# Nanobody substitutions against RaiA

The target is the ribosome-associated translation inhibitor RaiA from Pseudomonadota.

Target sequence: MQRPIQITFKDIPHSDAVETHIREKAAKLETFYPNIIGCHVTVELPHKHHHQGKQHNVRIDIKVPGSEIVVNRDKHEDIYVALRDAFDAAKRQVEEYGRKQRGDEASREKPATGGREPTED

Starting nanobody, numbered sequentially along its chain: QWQLVESGGGLVQAGGSLRLSCTASGFSISGMLMGWYRQTAGNEREWVAFIEDDGGTYYADSVKGRFTISRDNAKNTVYLQMNSLKPEDTAVYYCAAVRLRGNIEEHWGQGTPVTVSS

Folding the sequences together gives this model.
Amino acid sequence: MQRPIQITFKDIPHSDAVETHIREKAAKLETFYPNIIGCHVTVELPHKHHHQGKQHNVRIDIKVPGSEIVVNRDKHEDIYVALRDAFDAAKRQVEEYGRKQRGDEASREKPATGGREPTED
Amino acid sequence: QWQLVESGGGLVQAGGSLRLSCTASGFSISGMLMGWYRQTAGNEREWVAFIEDDGGTYYADSVKGRFTISRDNAKNTVYLQMNSLKPEDTAVYYCAAVRLRGNIEEHWGQGTPVTVSS
């Protein structure tokens, strides 16, 4: 990525273990679309119950050339499930964006990526 | 009372192997993110490896290819197989269990010292 991955724990205690886990999952997104400019992951932990007004538990903002991809997973009681589901959706959306970008550029696809193997999911 | 207890540390020569174990009591590791950290004197704890509840594994670059994390939920135990040990691997190794449901909960063991001699 052109920018460091940013991780925000909003209104909750910071956890080094959770931050490291998020950082490793976000780094894998670049293997599916190498032109990601930046990625910002926001984690909000509800105290013990769903919040009135639908607060988001996990948000992933991905900047790509010409656009921004936003993924939200809200009100999951299991933050691990919310993280997994959000990153699965982010993977699908960056892959779809890459296909659309190649189709729009018609035959002027970017040079070969250097032969790096994609990471399995 | 919730506990994580590490074992298997000790003194080993460079190039040797050790297998660390971490057994949980008072709670089940099923559904938890399990991991290993290490700490040398005067430094912050350094992440070594994670294993997800579905078996996905992650390793720090410094240990990739040499260390293997595994879990046995039936025995409530996580392992760290450490091969091709180097003096730089000398540290106190800590087991961690992280619950990501509702709240972020972290449980840490007391640590097991590992010394790798030249």
């Amino acid at each position: 990525m052109q920018r460091p991955i940013q991780i925000t724990f909003k209104d909750i205690p910071h956890s080094d273990a959770v931050e490291t886990h998020i950082r490793e999952k976000a780094a894998k997104l670049e293997t599916f679309y190498p032109n990601i400019i930046g990625c910002h992951v926001t984690v909000e932990l509800p105290h013990k119950h769903h919040h009135q007004g639908k607060q988001h538990n996990v948000r992933i903002d991905i900047k790509v050339p010409g656009s921004e991809i936003v993924v939200n997973r809200d009100k999951h009681e299991d933050i691990y499930v919310a993280l997994r589901d959000a990153f699965d959706a982010a993977k699908r959306q960056v892959e779809e964006y890459g296909r659309k970008q190649r189709g729009d550029e018609a035959s002027r696809e970017k040079p070969a990526t250097g032969g790096r193997e994609p990471t399995e999911d | 009372q919730w506990q994580l207890v590490e074992s298997g540390g000790g003194l080993v020569q460079a190039g040797g192997s050790l297998r660390l174990s971490c057994t949980a009591s008072g709670f089940s590791i099923s559904g938890m993110l399990m991991g290993w950290y290490r700490q040398t004197a005067g430094n912050e704890r350094e992440w070594v490896a994670f294993i997800e509840d579905d078996g996905g594994t992650y390793y720090a670059d410094s240990v990739k290819g040499r260390f293997t994390i595994s879990r046995d939920n039936a025995k409530n135990t996580v392992y760290l197989q450490m091969n091709s040990l180097k003096p730089e691997d000398t540290a106190v190794y800590y087991c961690a269990a992280v619950r990501l449901r509702g709240n972020i909960e972290e449980h840490w063991g007391q640590g097991t010292p590992v010394t790798v001699s030249s």

All structures and changes in binding described here are computed predictions, not measurements.

## CDR side chains facing the target's His21 helix

Trial 1. What does Phe50Glu, in the binder's CDR2, do to the complex?

Prediction: It destabilizes the modelled complex. Phe50 lies against target Ala17, Thr20 and His21, and the variant has no reliable pose. A charged carboxylate is probably a poor replacement for a ring covering this helix surface.

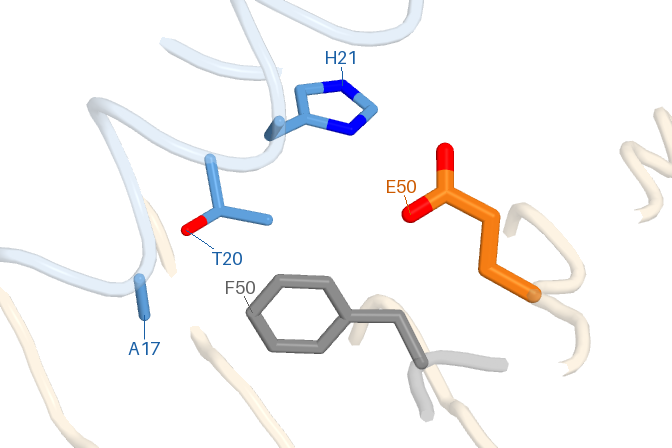
Phe50Glu near target Ala17, Thr20 and His21, with the old side chain gray, the new one orange and target residues blue. In every panel, a dashed line is a polar contact in that particular model; some don't hold up in repeat predictions, and the text doesn't count them.

Trial 2. How does Leu33Asn/Asn103Asp compare with the starting design?

Prediction: It is a poorer predicted binder, with no dependable pose. In CDR1, Leu33 rests on target His21, while Asn103 in CDR3 only grazes target Leu45 and His47. Losing leucine's nonpolar contact may matter, but neither substitution is tested alone.

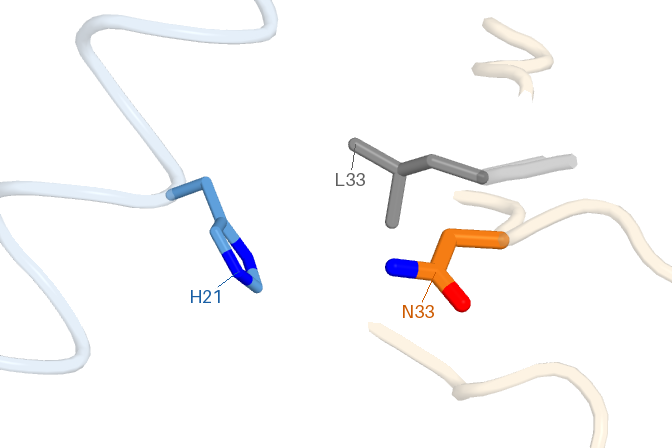
Leu33Asn beside target His21.

Trial 3. What happens with Leu33Asn/Ile104Val?

Prediction: The pair is predicted to destabilize the complex. Besides altering the contact with target His21, it shortens the CDR3 side chain that meets target Ser15 and Val18. The new arrangement is uncertain, and either substitution could be responsible.

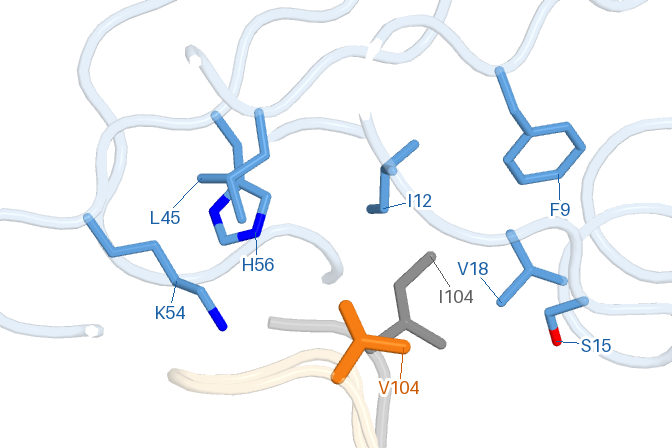
Ile104Val amid target residues including Ile12, Ser15 and Val18.

Trial 4. How does Ser28Thr/Ile104Phe fare?

Prediction: This variant is a poorer predicted binder and cannot be placed confidently. Binder Ser28 has no consistent target contact, so suspicion falls on position 104, where a rigid ring may fit badly against target Ser15 and Val18.

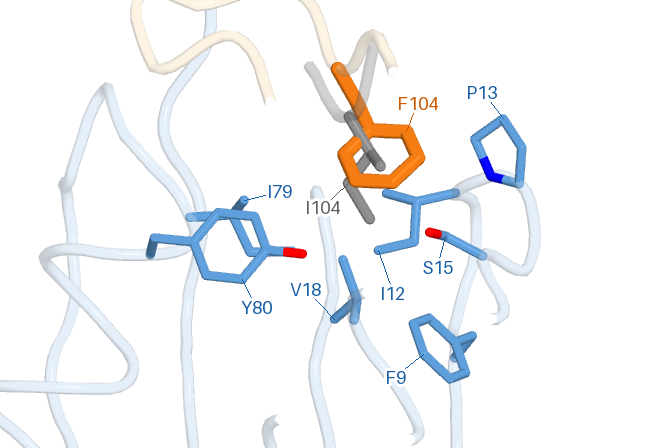
Ile104Phe with nearby target residues, including Ile12, Ser15, Val18 and Ile79.

Trial 5. What is the effect of Glu52Ser in CDR2?

Prediction: It is expected to destabilize the complex. Glu52 hydrogen-bonds to target His21, forms a salt bridge with target Lys25 and touches target Tyr80. No reliable pose emerges, but serine presumably lacks the reach and charge to keep these interactions.

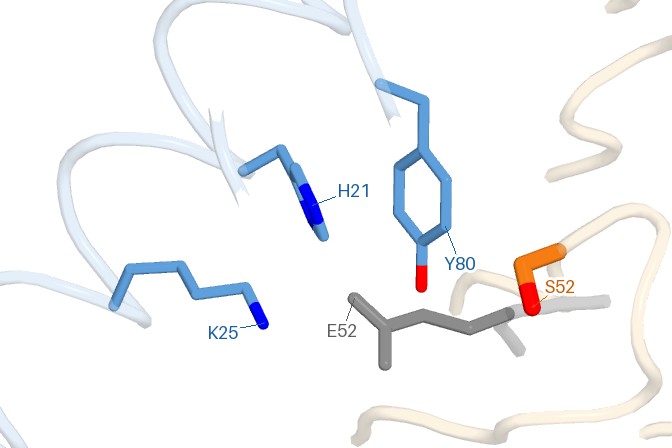
Glu52Ser near target His21, Lys25 and Tyr80.

Trial 6. Does Phe50Leu/Ile104Met help or hurt?

Prediction: It gives a poorer predicted binder of uncertain pose. Both positions stay hydrophobic, yet the side chains facing target Ala17, Thr20 and His21, and target Ser15 and Val18, change shape. Hydrophobicity alone appears insufficient at one or both sites.

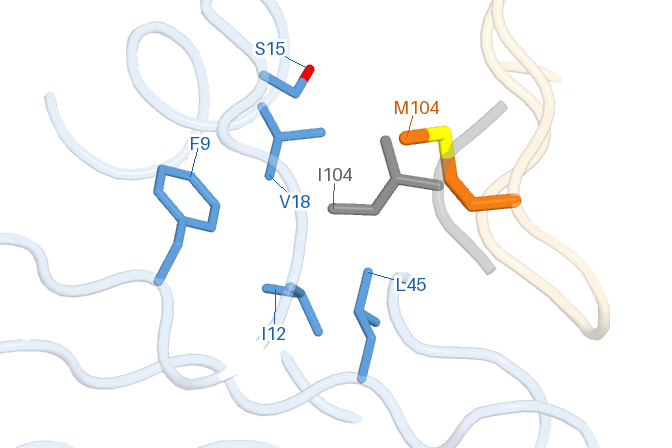
Ile104Met laid onto the earlier design's pose, near target Ile12, Ser15 and Val18.

## CDR3 between target Val18 and Ile79

Trial 7. What follows from Leu100Gln/Arg101Ile?

Prediction: These substitutions destabilize the modelled complex, leaving no trustworthy pose. Leu100 nestles against target Val18, Ile79 and Tyr80, and Arg101 forms a salt bridge with target Asp78. A polar amide in that hydrophobic patch, the lost charge, or both could account for the result.

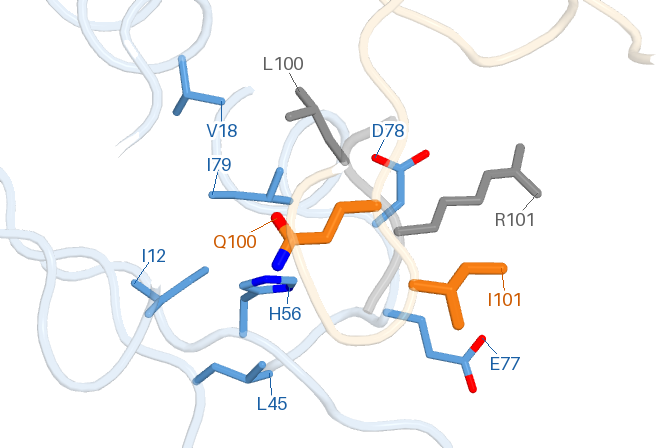
Leu100Gln/Arg101Ile near target Val18, Glu77, Asp78 and Ile79.

Trial 8. Where does Leu100Val/Ile104Ser rank?

Prediction: It is a poorer predicted binder than the start. Both original side chains touch target Val18, and both replacements are smaller. They may leave that patch poorly covered, though the pose is too uncertain to show it.

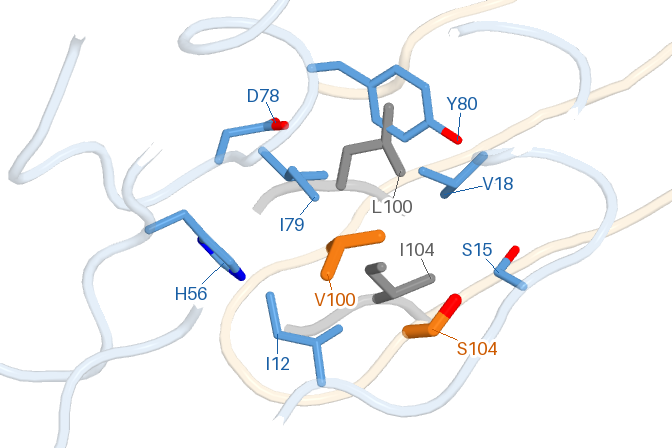
Leu100Val/Ile104Ser near target Ser15, Val18, Ile79 and Tyr80.

Trial 9. What does Leu100Ile/Glu106His do?

Prediction: It is predicted to destabilize the complex. Isoleucine moves the side-chain branch closer to the backbone that hydrogen-bonds to target Ile79, while histidine replaces a glutamate hydrogen-bonded to target Ser15. The new contacts are unresolved, and the two effects cannot be separated.

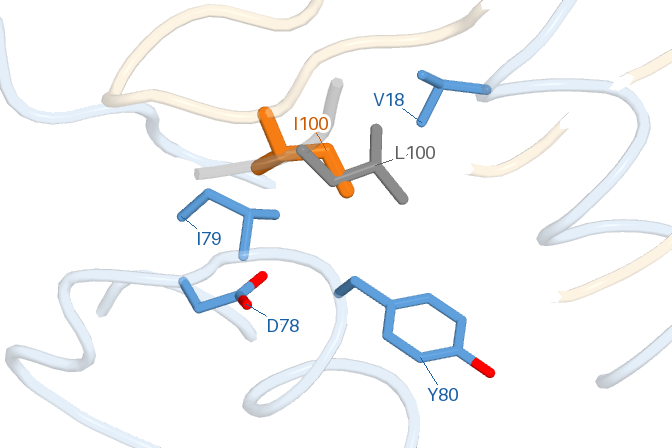
Leu100Ile overlaid on the earlier design's pose, with target Val18, Asp78, Ile79 and Tyr80.

Trial 10. How does Ile104Thr perform alone?

Prediction: It makes a poorer predicted binder, so the start remains the best design so far. Although no pose is convincing, this isolated substitution suggests that a smaller, more polar side chain serves less well beside target Ser15 and Val18.

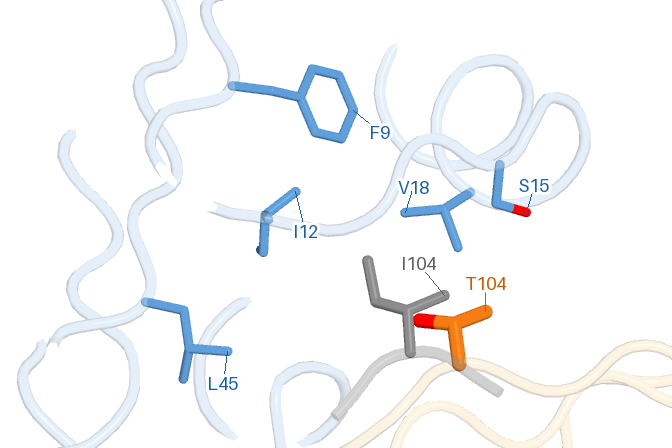
Ile104Thr among target Phe9, Ile12, Ser15, Val18 and Leu45.

## CDR2 beside target Tyr80, Lys25 and Lys28

Trial 11. What is the effect of Asp53Pro?

Prediction: It is predicted to stabilize the complex greatly and is carried forward. Asp53 only brushes target Tyr80, whereas proline sits against it. Binder Asp54 also gains packing and a hydrogen bond with that tyrosine, and binder Arg101 gains contact with target Glu77. Proline offers a nonpolar ring and restricts the backbone, which may hold the loop in a favorable shape.

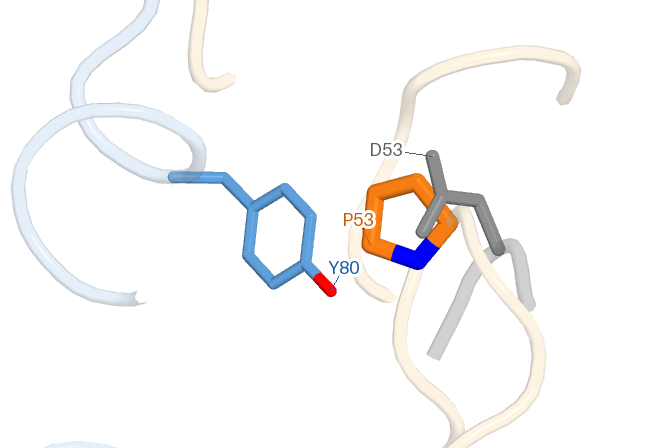
Asp53Pro beside target Tyr80.

Trial 12. How does Tyr58Asn/Gly102Lys compare with the best design so far?

Prediction: It is a poorer predicted binder and is set aside. Tyr58 spans target His21, Glu24, Lys25 and Lys28, hydrogen-bonding to Lys25, while asparagine keeps only Lys28. The backbone of Gly102 hydrogen-bonds to target His56 and Glu77, whereas lysine merely skims target Leu45 and Pro46. Among other shifts, binder Glu52 loses its hydrogen bond to target His21. These losses apparently outweigh new contacts with target Ala17 and Val18.

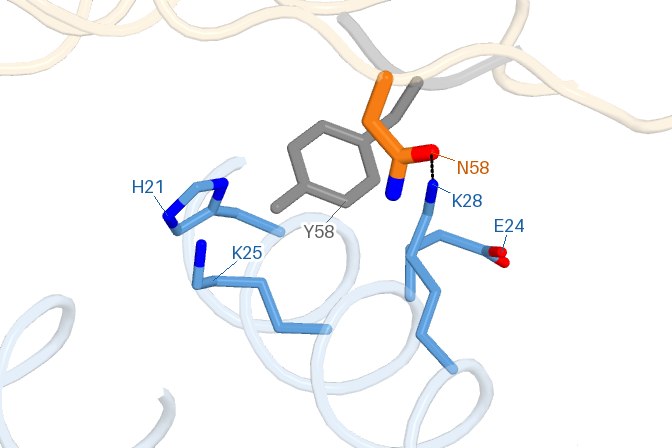
Tyr58Asn with target His21, Glu24, Lys25 and Lys28.

Trial 13. What happens with Met34Leu/Tyr58Leu?

Prediction: The result is a better predicted binder, and both substitutions are kept. Binder position 34 has no lasting target contact before or after. Leu58 leans on target Lys25 and Lys28, plausibly against their hydrocarbon stems, but gives up tyrosine's other interactions. The contacts alone do not explain the gain.

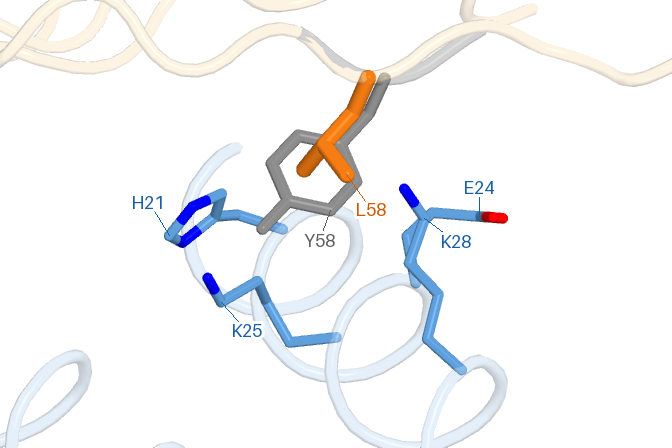
Tyr58Leu with target His21, Glu24, Lys25 and Lys28.

## CDR3 near target Ser15 and Val18

Trial 14. What does Glu106His do by itself?

Prediction: It strongly destabilizes the modelled complex and is dropped. In the best design so far, Glu106 hydrogen-bonds to target Ser15 and the backbone of target Asp16. A carboxylate suits the exposed backbone NH groups at the start of a helix, and histidine probably cannot take that role. The variant has no settled pose.

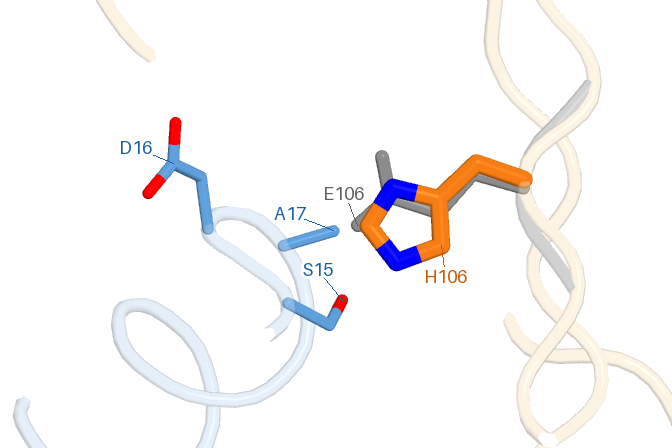
Glu106His placed on the earlier design's pose, with target Ser15, Asp16 and Ala17.

Trial 15. How does Leu100Met/Ile104Leu fare?

Prediction: It is a better predicted binder and becomes the best design so far. Met100 keeps the contacts with target Ile79 and Tyr80, including the backbone hydrogen bond, and regains target Val18. Where Ile104 touches only target Val18 in the preceding design, Leu104 also reaches target Ile12, Ser15 and Ile79. Binder Asn103 gains target Pro13, although hydrogen bonds to target Lys54 and Glu77 disappear. Fuller hydrophobic packing is a plausible reason, with credit belonging to the pair.

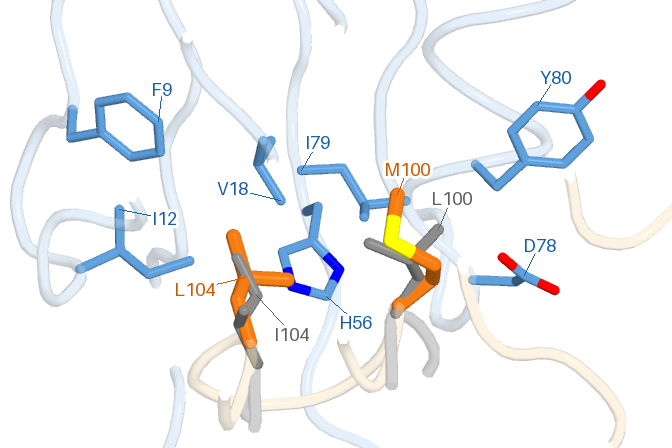
Leu100Met/Ile104Leu near target Ile12, Val18, Ile79 and Tyr80.

## CDR2 between target His21 and Tyr80

Trial 16. What follows from Glu52Asp/Pro53Leu?

Prediction: The variant is a far poorer predicted binder and is not kept. Glu52 hydrogen-bonds to target His21 and Tyr80 and pairs with target Lys25, while the shorter aspartate scarcely reaches that lysine. Leu53 still meets target Tyr80, but binder Asp54 loses its hold there. Reduced reach, the loss of proline's rigidity, or both may be responsible.

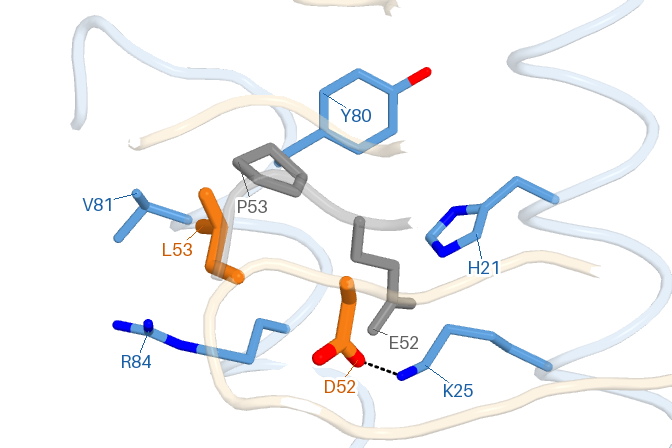
Glu52Asp/Pro53Leu near target His21, Lys25, Tyr80 and Arg84.

Trial 17. What is the effect of Glu52Val/Leu58Tyr?

Prediction: It is expected to destabilize the complex severely and is discarded. Val52 touches target Tyr80 but loses glutamate's hydrogen bonds and salt bridge. Tyr58 contacts target His21 instead of Lys25 and Lys28. Since earlier designs accommodate Tyr58, the missing glutamate is the likelier main cause.

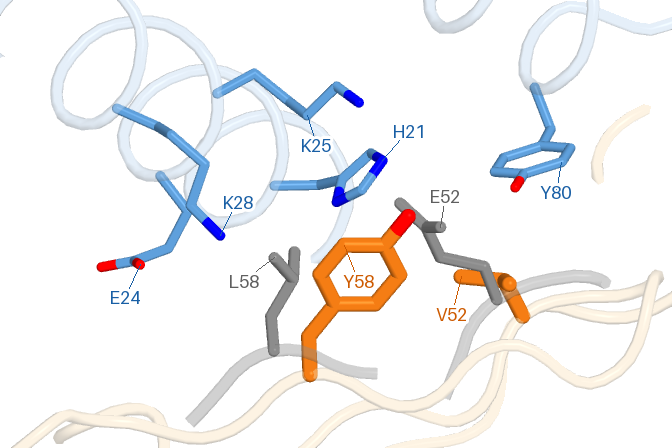
Glu52Val/Leu58Tyr with target His21, Glu24, Lys25, Lys28 and Tyr80.

## The whole interface

The best design overall carries Met34Leu/Asp53Pro/Tyr58Leu/Leu100Met/Ile104Leu. It is a far better predicted binder than the start, with a confidently modelled interface.

Final sequence: QWQLVESGGGLVQAGGSLRLSCTASGFSISGMLLGWYRQTAGNEREWVAFIEPDGGTLYADSVKGRFTISRDNAKNTVYLQMNSLKPEDTAVYYCAAVRMRGNLEEHWGQGTPVTVSS

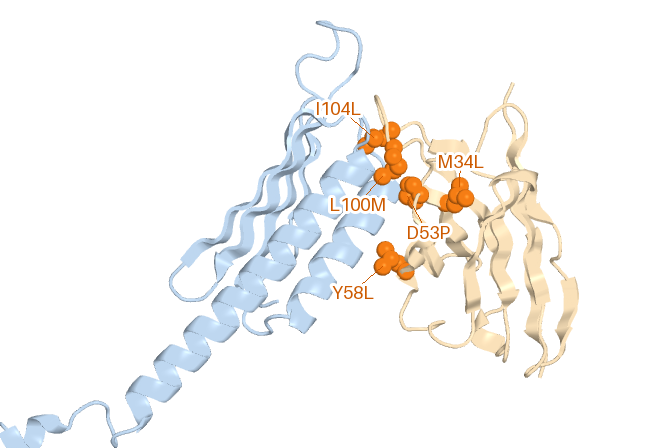
The final complex, with the target pale blue, the binder pale orange and side chains that differ from the start as orange spheres.

The predictions favor a binder that combines well-fitted hydrophobic side chains with precisely placed glutamates. Binder Glu52 links target His21, Lys25 and Tyr80, while binder Glu106 caps the helix start at target Ser15, Asp16 and Ala17. Binder Leu33, Trp47 and Phe50 cover that helix, and Leu58 lies along its lysines. Binder Pro53, the clearest single gain, rests on target Tyr80 alongside binder Asp54, which also forms a salt bridge with target Arg84. In CDR3, Met100 and Leu104 together suit the nonpolar patch around target Val18 and Ile79.

The predictions disfavor replacing either glutamate, putting a negative charge at binder position 50, or making position 104 small and polar. With less certainty, because the substitutions come in pairs, they also argue against asparagine at binder position 33, polar or beta-branched residues at 100, an aromatic ring at 104, and giving up Arg101 or Gly102.